# Side-chain variants of a minibinder against ribosomal protein uS8

Target, small ribosomal subunit protein uS8 from Erythrobacter litoralis: MAMTDPLGDMLTRIRNGQQAKKDSVLSPASKLRANVLEVLQREGYIRGYSEDASGKHAALRIELKYFEGEPAIKHVARVSKPGRRIYSGSKELPTVRNGLGITIVSTPKGVLSDNEARTQNVGGEVLAEVF

Starting minibinder, 71 residues: QKLTKRQRYYLYIYKRMRRRLMEDLNILEKQGEIDMSQKEKEEYVLENFRKMLIERPEMKDSGLEFMKTLQ

The site on the target centred on a loop running from Arg97 to Gly101, which included the hydrophobic Leu100. Binder helix 1 crossed this region, meeting target Phe67 and Glu68 with its early turns, Glu43 and Tyr45 with its middle, and Asn115, Arg118 and Thr119 with its later turns. Binder helix 2 and the loop after it faced target Arg97, Asn98 and Leu100.

All structures and binding outcomes were predicted computationally, and none was measured. Each variant was built from and compared with the best design so far, called the incumbent.

## 1. Met52Phe

Met52Phe, in binder helix 2, weakened predicted binding. The methionine had rested against target Leu100, whereas the variant could not be placed reliably on the target. A rigid aromatic ring may have fitted this space less well than a flexible chain, although no dependable contacts were available to confirm it. The starting design remained the incumbent.

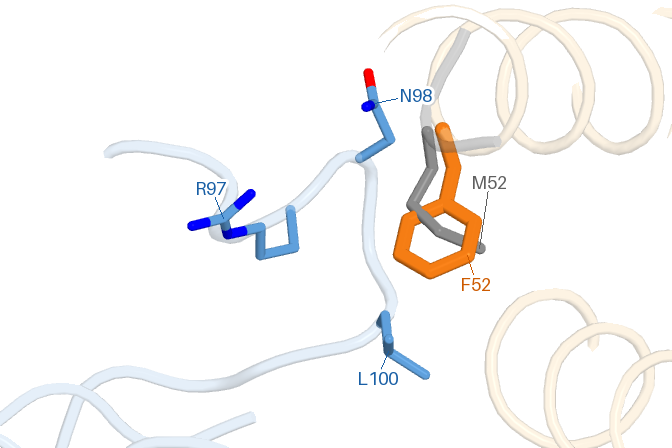
Met52Phe beside target Arg97, Asn98 and Leu100, with the old side chain in gray, the new one in orange and target residues in blue. In every panel, a dashed line is a polar contact in that particular model; the text counts only contacts that most of the models share.

## 2. Ile13Leu

With Ile13Leu in helix 1, predicted binding was stronger. Both side chains lay against target Leu100, and the only contact difference was that binder Tyr9 no longer touched target Lys74, so the contacts did not explain the gain. Leucine branches farther from the backbone and generally favors helices more than isoleucine does, which may have helped. The change was carried forward.

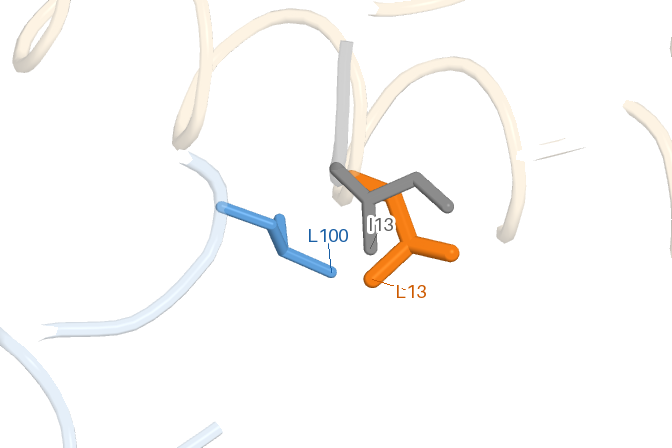
Ile13Leu shown with target Leu100.

## 3. Asn48Met

The helix 2 change Asn48Met gave weaker predicted binding and was dropped. Methionine leaned on target Asn98 just as asparagine had, leaving no lost contact to account for the result. One possibility is that a nonpolar side chain was a poorer neighbor for the target's polar amide.

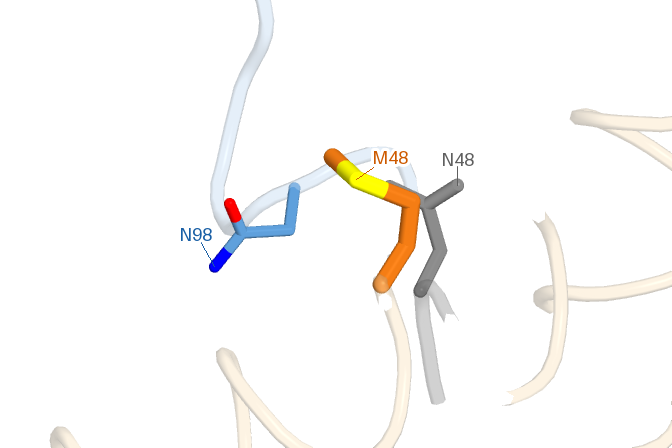
Asn48Met next to target Asn98.

## 4. Leu21Tyr

Leu21Tyr, in helix 1, was predicted to bind more weakly than the incumbent. Leucine had only grazed target Asn98 and Gly99, while tyrosine lay against Asn98 and hydrogen-bonded to its backbone. Elsewhere, binder Tyr9 regained target Lys74, but binder Met17 lost its contact with Gly99 and binder Glu55 its hydrogen bond to Asn98. The larger ring appeared to gain its contacts at the expense of its neighbors, and Leu21 was kept.

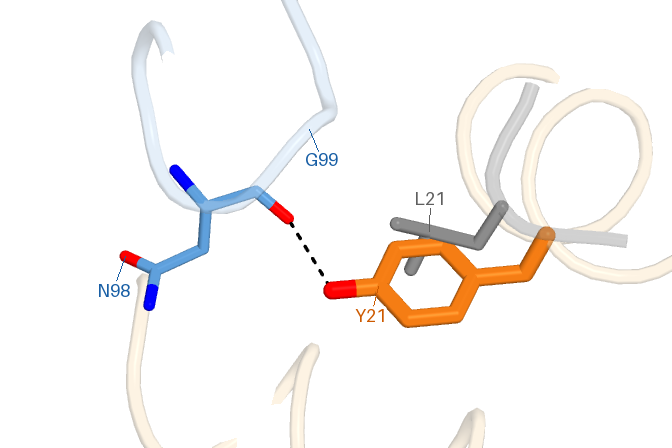
Leu21Tyr with target Asn98 and Gly99.

## 5. Met17Asp and Met52Gln

Combining Met17Asp in helix 1 with Met52Gln in helix 2 made predicted binding much weaker. In the incumbent, Met17 covered target Asn98, Gly99 and Leu100, and Met52 also touched Leu100. The variant yielded no trustworthy bound structure. Placing a charge and an amide around the target's leucine probably removed hydrophobic packing, but the two effects could not be separated. Both methionines stayed.

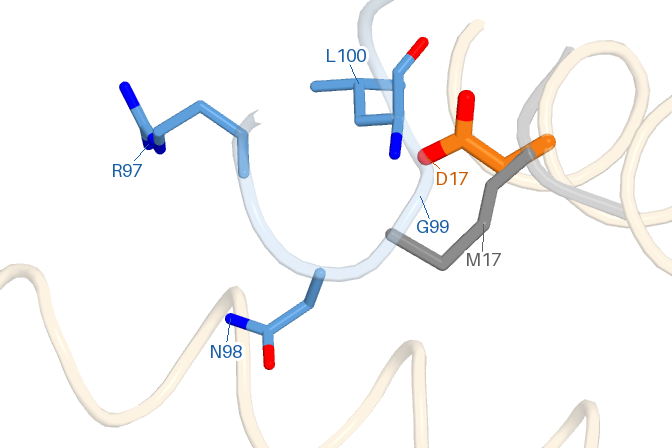
Met17Asp near target Arg97, Asn98, Gly99 and Leu100, with the variant laid onto the earlier design's pose.

## 6. Arg56Asn

Arg56Asn, in the loop after helix 2, strengthened predicted binding. The binder's arginine had lain against target Arg97, bringing two positive charges close together. Asparagine kept the contact and formed a hydrogen bond to Arg97. Exchanging a likely repulsion for a neutral polar partner plausibly explained the gain. This variant, carrying Leu13 and Asn56, became the incumbent.

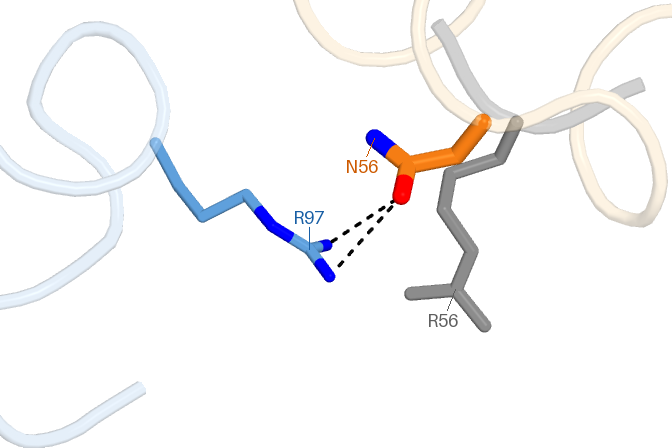
Arg56Asn opposite target Arg97.

## 7. Asn48Gln

After Asn48Gln in helix 2, predicted binding was about the same. Either amide made only marginal contact with target Asn98, and the loss of packing between binder Arg8 and target Glu68 had no evident cost. Together with the methionine variant, this suggested that polarity mattered more than length at position 48. The incumbent kept Asn48.

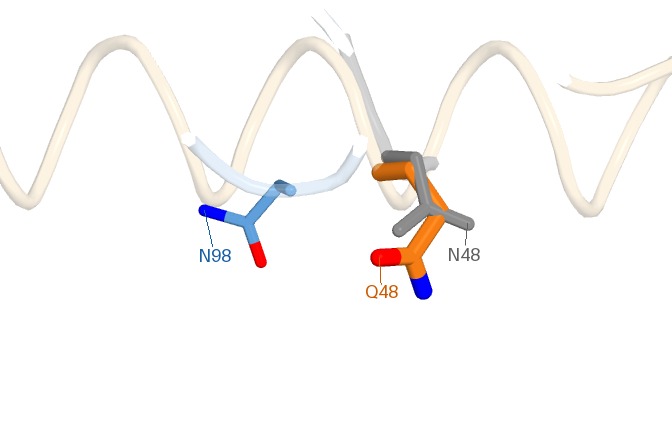
Asn48Gln alongside target Asn98.

## 8. Arg16Met

The Arg16Met variant, changed in the middle of helix 1, had much weaker predicted binding. Arginine had lain against target Tyr45 and hydrogen-bonded to the backbone of Ala72. Methionine preserved the Tyr45 contact, but its side chain cannot donate a hydrogen bond. The large loss pointed to the arginine's charged, hydrogen-bonding tip as an important part of the interface, and Arg16 was retained.

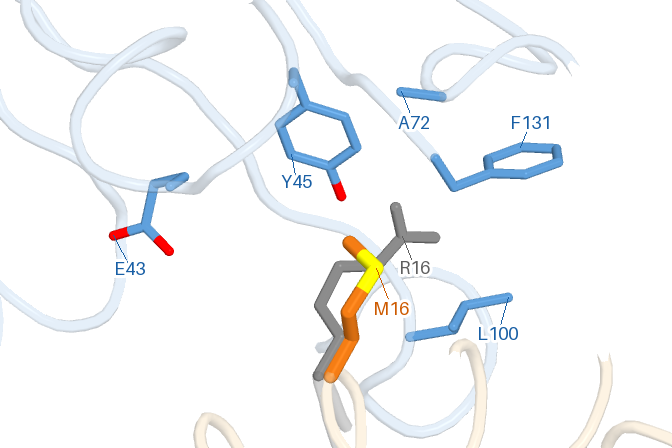
Arg16Met among target Glu43, Tyr45, Ala72, Leu100 and Phe131.

## 9. Tyr9Lys

Tyr9Lys, early in helix 1, sharply weakened predicted binding and was discarded. The incumbent's tyrosine rested against target Glu70 and Lys74, while the variant's position on the target was uncertain. Lysine could in principle pair with Glu70, but it lacks the ring's broad surface and would bring a like charge toward Lys74. Either drawback might have contributed.

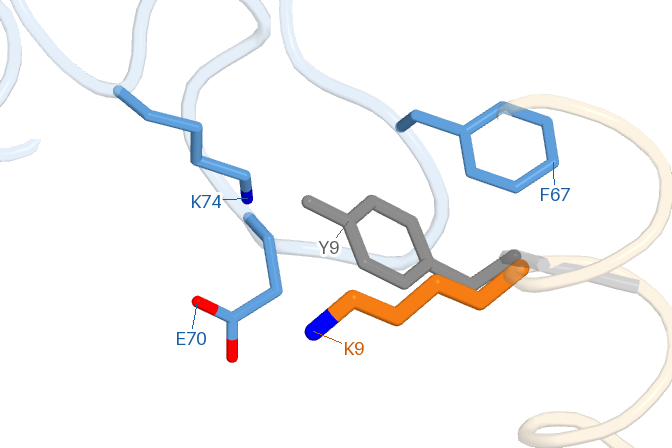
Tyr9Lys with target Phe67, Glu70 and Lys74.

## 10. Tyr9Glu and Leu13Val

When Tyr9Glu and Leu13Val were made together in helix 1, predicted binding was far weaker. Tyr9 had contacted target Glu70 and Lys74, and Leu13 had met target Leu100; the replacements had no reliable contacts to compare. Variants with either charge at position 9 had now fared poorly, consistent with a need for the ring. However, the shorter, less helix-favoring valine could also have caused this loss. Neither change was kept.

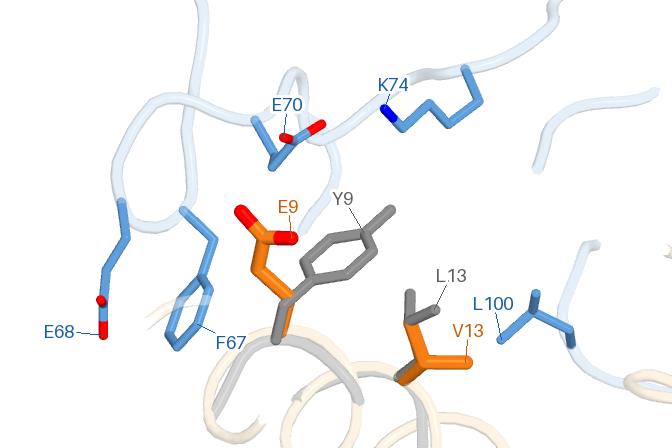
Tyr9Glu and Leu13Val laid onto the earlier design's pose, with target Phe67, Glu68, Glu70, Lys74 and Leu100.

## 11. Lys5Tyr and Arg16Met

Pairing Lys5Tyr with Arg16Met, both in helix 1, led to much weaker predicted binding. Lys5 had touched target Glu68, and Arg16 had engaged target Tyr45 and the Ala72 backbone. No well-defined complex emerged for the variant. Because Arg16Met alone had already caused a large loss, Lys5Tyr could be judged only as failing to rescue it. The incumbent stood.

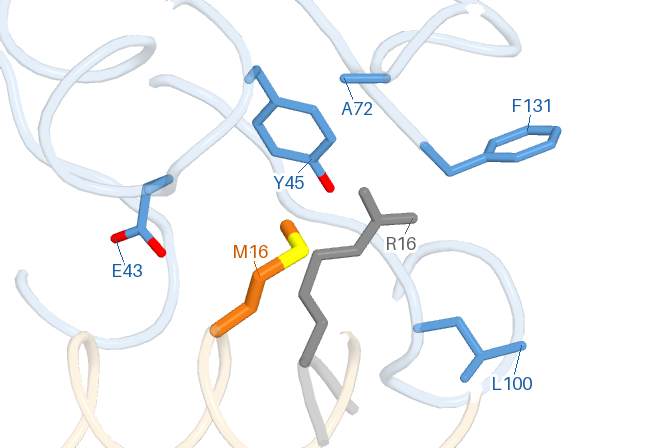
The Arg16Met change of this pair, with target Glu43, Tyr45, Ala72, Leu100 and Phe131.

## 12. Tyr12Arg

With Tyr12Arg in helix 1, predicted binding became far weaker. Tyrosine had sat against target Phe67, an aromatic pairing that can bury considerable nonpolar surface. A flexible, charged arginine was presumably a poor substitute, though the modelled complex was too uncertain to show its contacts. Tyr12 remained in place.

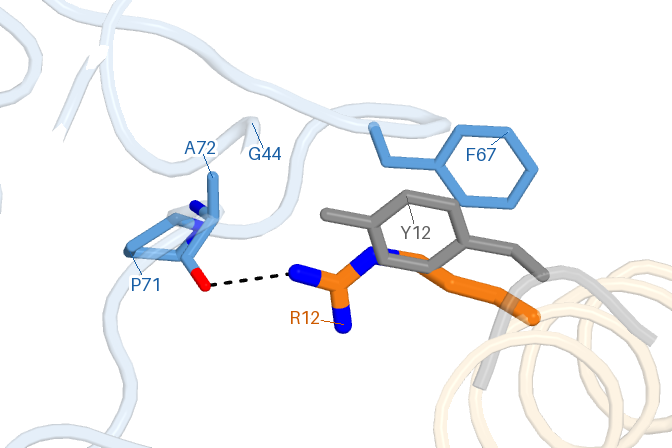
Tyr12Arg near target Gly44, Phe67, Pro71 and Ala72.

## 13. Leu13Gln

Leu13Gln, in helix 1, greatly weakened predicted binding and was not adopted. Leucine had made a hydrophobic contact with target Leu100, and the glutamine variant could not be positioned with confidence. Since glutamine is of similar size and also suits helices, its polarity was the likeliest cause.

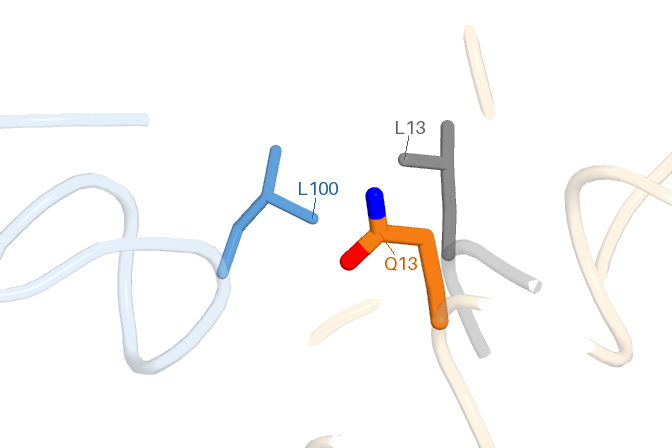
Leu13Gln beside target Leu100.

## 14. Tyr9Lys and Gln31Glu

Tyr9Lys and Gln31Glu, toward opposite ends of helix 1, together produced much weaker predicted binding. Tyr9 had lain against target Glu70 and Lys74, whereas Gln31 only brushed target Arg118. Glutamate might have attracted that arginine, but no dependable structure was obtained to check. Tyr9Lys had been very damaging by itself, so the effect of Gln31Glu remained unresolved. Both changes were set aside.

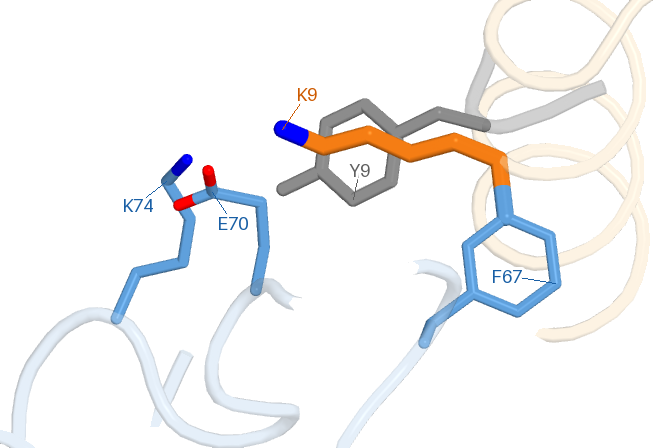
The Tyr9Lys change of this pair, with target Phe67, Glu70 and Lys74.

## 15. Asp24Lys and Asn56Thr

Asp24Lys in helix 1, combined with Asn56Thr in the loop after helix 2, made predicted binding much stronger. Asp24 had formed a hydrogen bond with target Asn115 and a salt bridge with Arg118. Lysine instead hydrogen-bonded to target Thr95 and lay against Arg118 despite their like charges. Thr56 kept the hydrogen bond to target Arg97 without the asparagine's packing contact.

Other contacts shifted as well. Binder Arg20 and Glu23 gained hydrogen bonds to target Tyr45 and Asn115, respectively, and binder Leu21 settled against target Gly99, while binder Met52 lost contact with target Leu100. This rearrangement may have outweighed the lost salt bridge, but neither change was tested alone, so the gain belonged to the pair. Both were carried forward.

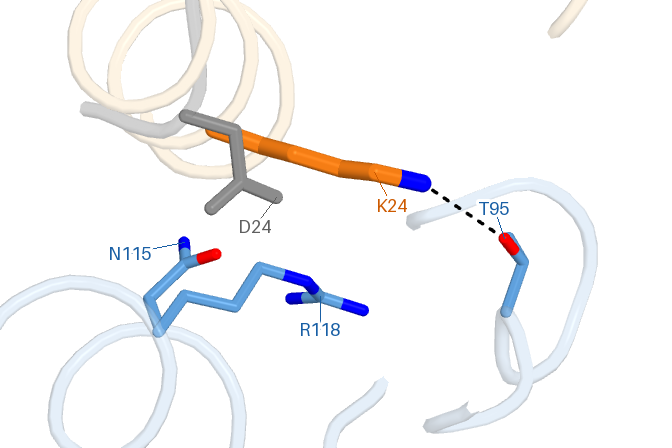
Asp24Lys with target Thr95, Asn115 and Arg118.

## 16. Lys51Gln

Lys51Gln, in helix 2, left predicted binding essentially unchanged. Both side chains scarcely reached target Asn98, consistent with a peripheral position where the charge mattered little. The incumbent retained Lys51.

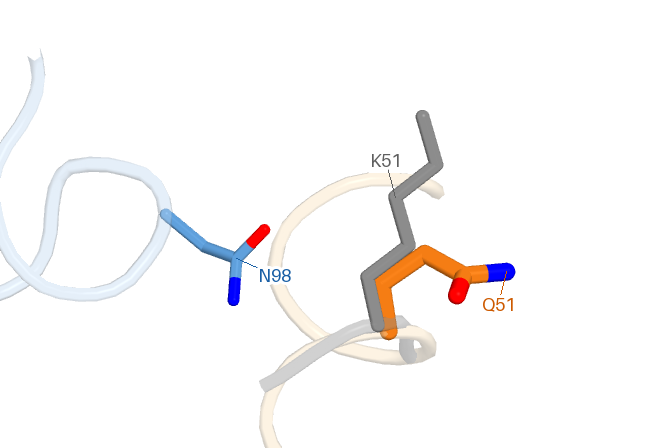
Lys51Gln near target Asn98.

## The final design and what the target favors

The best design was variant 15, which differed from the start by Ile13Leu, Asp24Lys and Arg56Thr. Its predicted binding was much stronger than that of the starting design, and its interface was modelled with confidence.

Final sequence: QKLTKRQRYYLYLYKRMRRRLMEKLNILEKQGEIDMSQKEKEEYVLENFRKMLIETPEMKDSGLEFMKTLQ

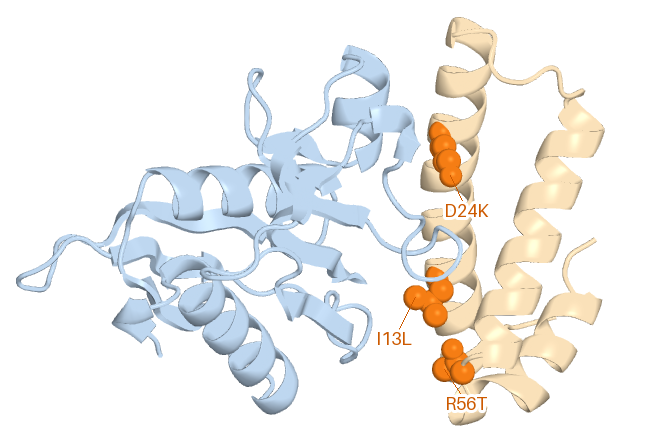
The whole final complex, with the target in pale blue, the binder in pale orange and side chains that differ from the start as orange spheres.

The predictions favored a binder whose helix 1 carried most of the interface. Tyrosines were preferred at binder positions 9 and 12, against target Glu70 and Phe67, and arginine at 16, reaching the target Ala72 backbone. Around target Asn98 to Leu100, the best design presented nonaromatic hydrophobic side chains: leucines at 13 and 21 and methionines at 17 and 52. Binder Arg8 and Arg20 formed salt bridges with target Glu68 and Glu43, respectively, but were never varied.

Toward the edges, the predictions favored an amide at binder position 48 and a small, neutral hydrogen-bonding residue at 56, facing target Arg97. Lysine at 24 was supported only in combination with Thr56, while position 51 accepted lysine or glutamine. The substitutions to avoid, by these predictions, were charged residues in place of the two tyrosines, methionine at 16 or 48, aromatic rings at 21 or 52, arginine at 56, and polar side chains in place of the hydrophobic ones around target Leu100.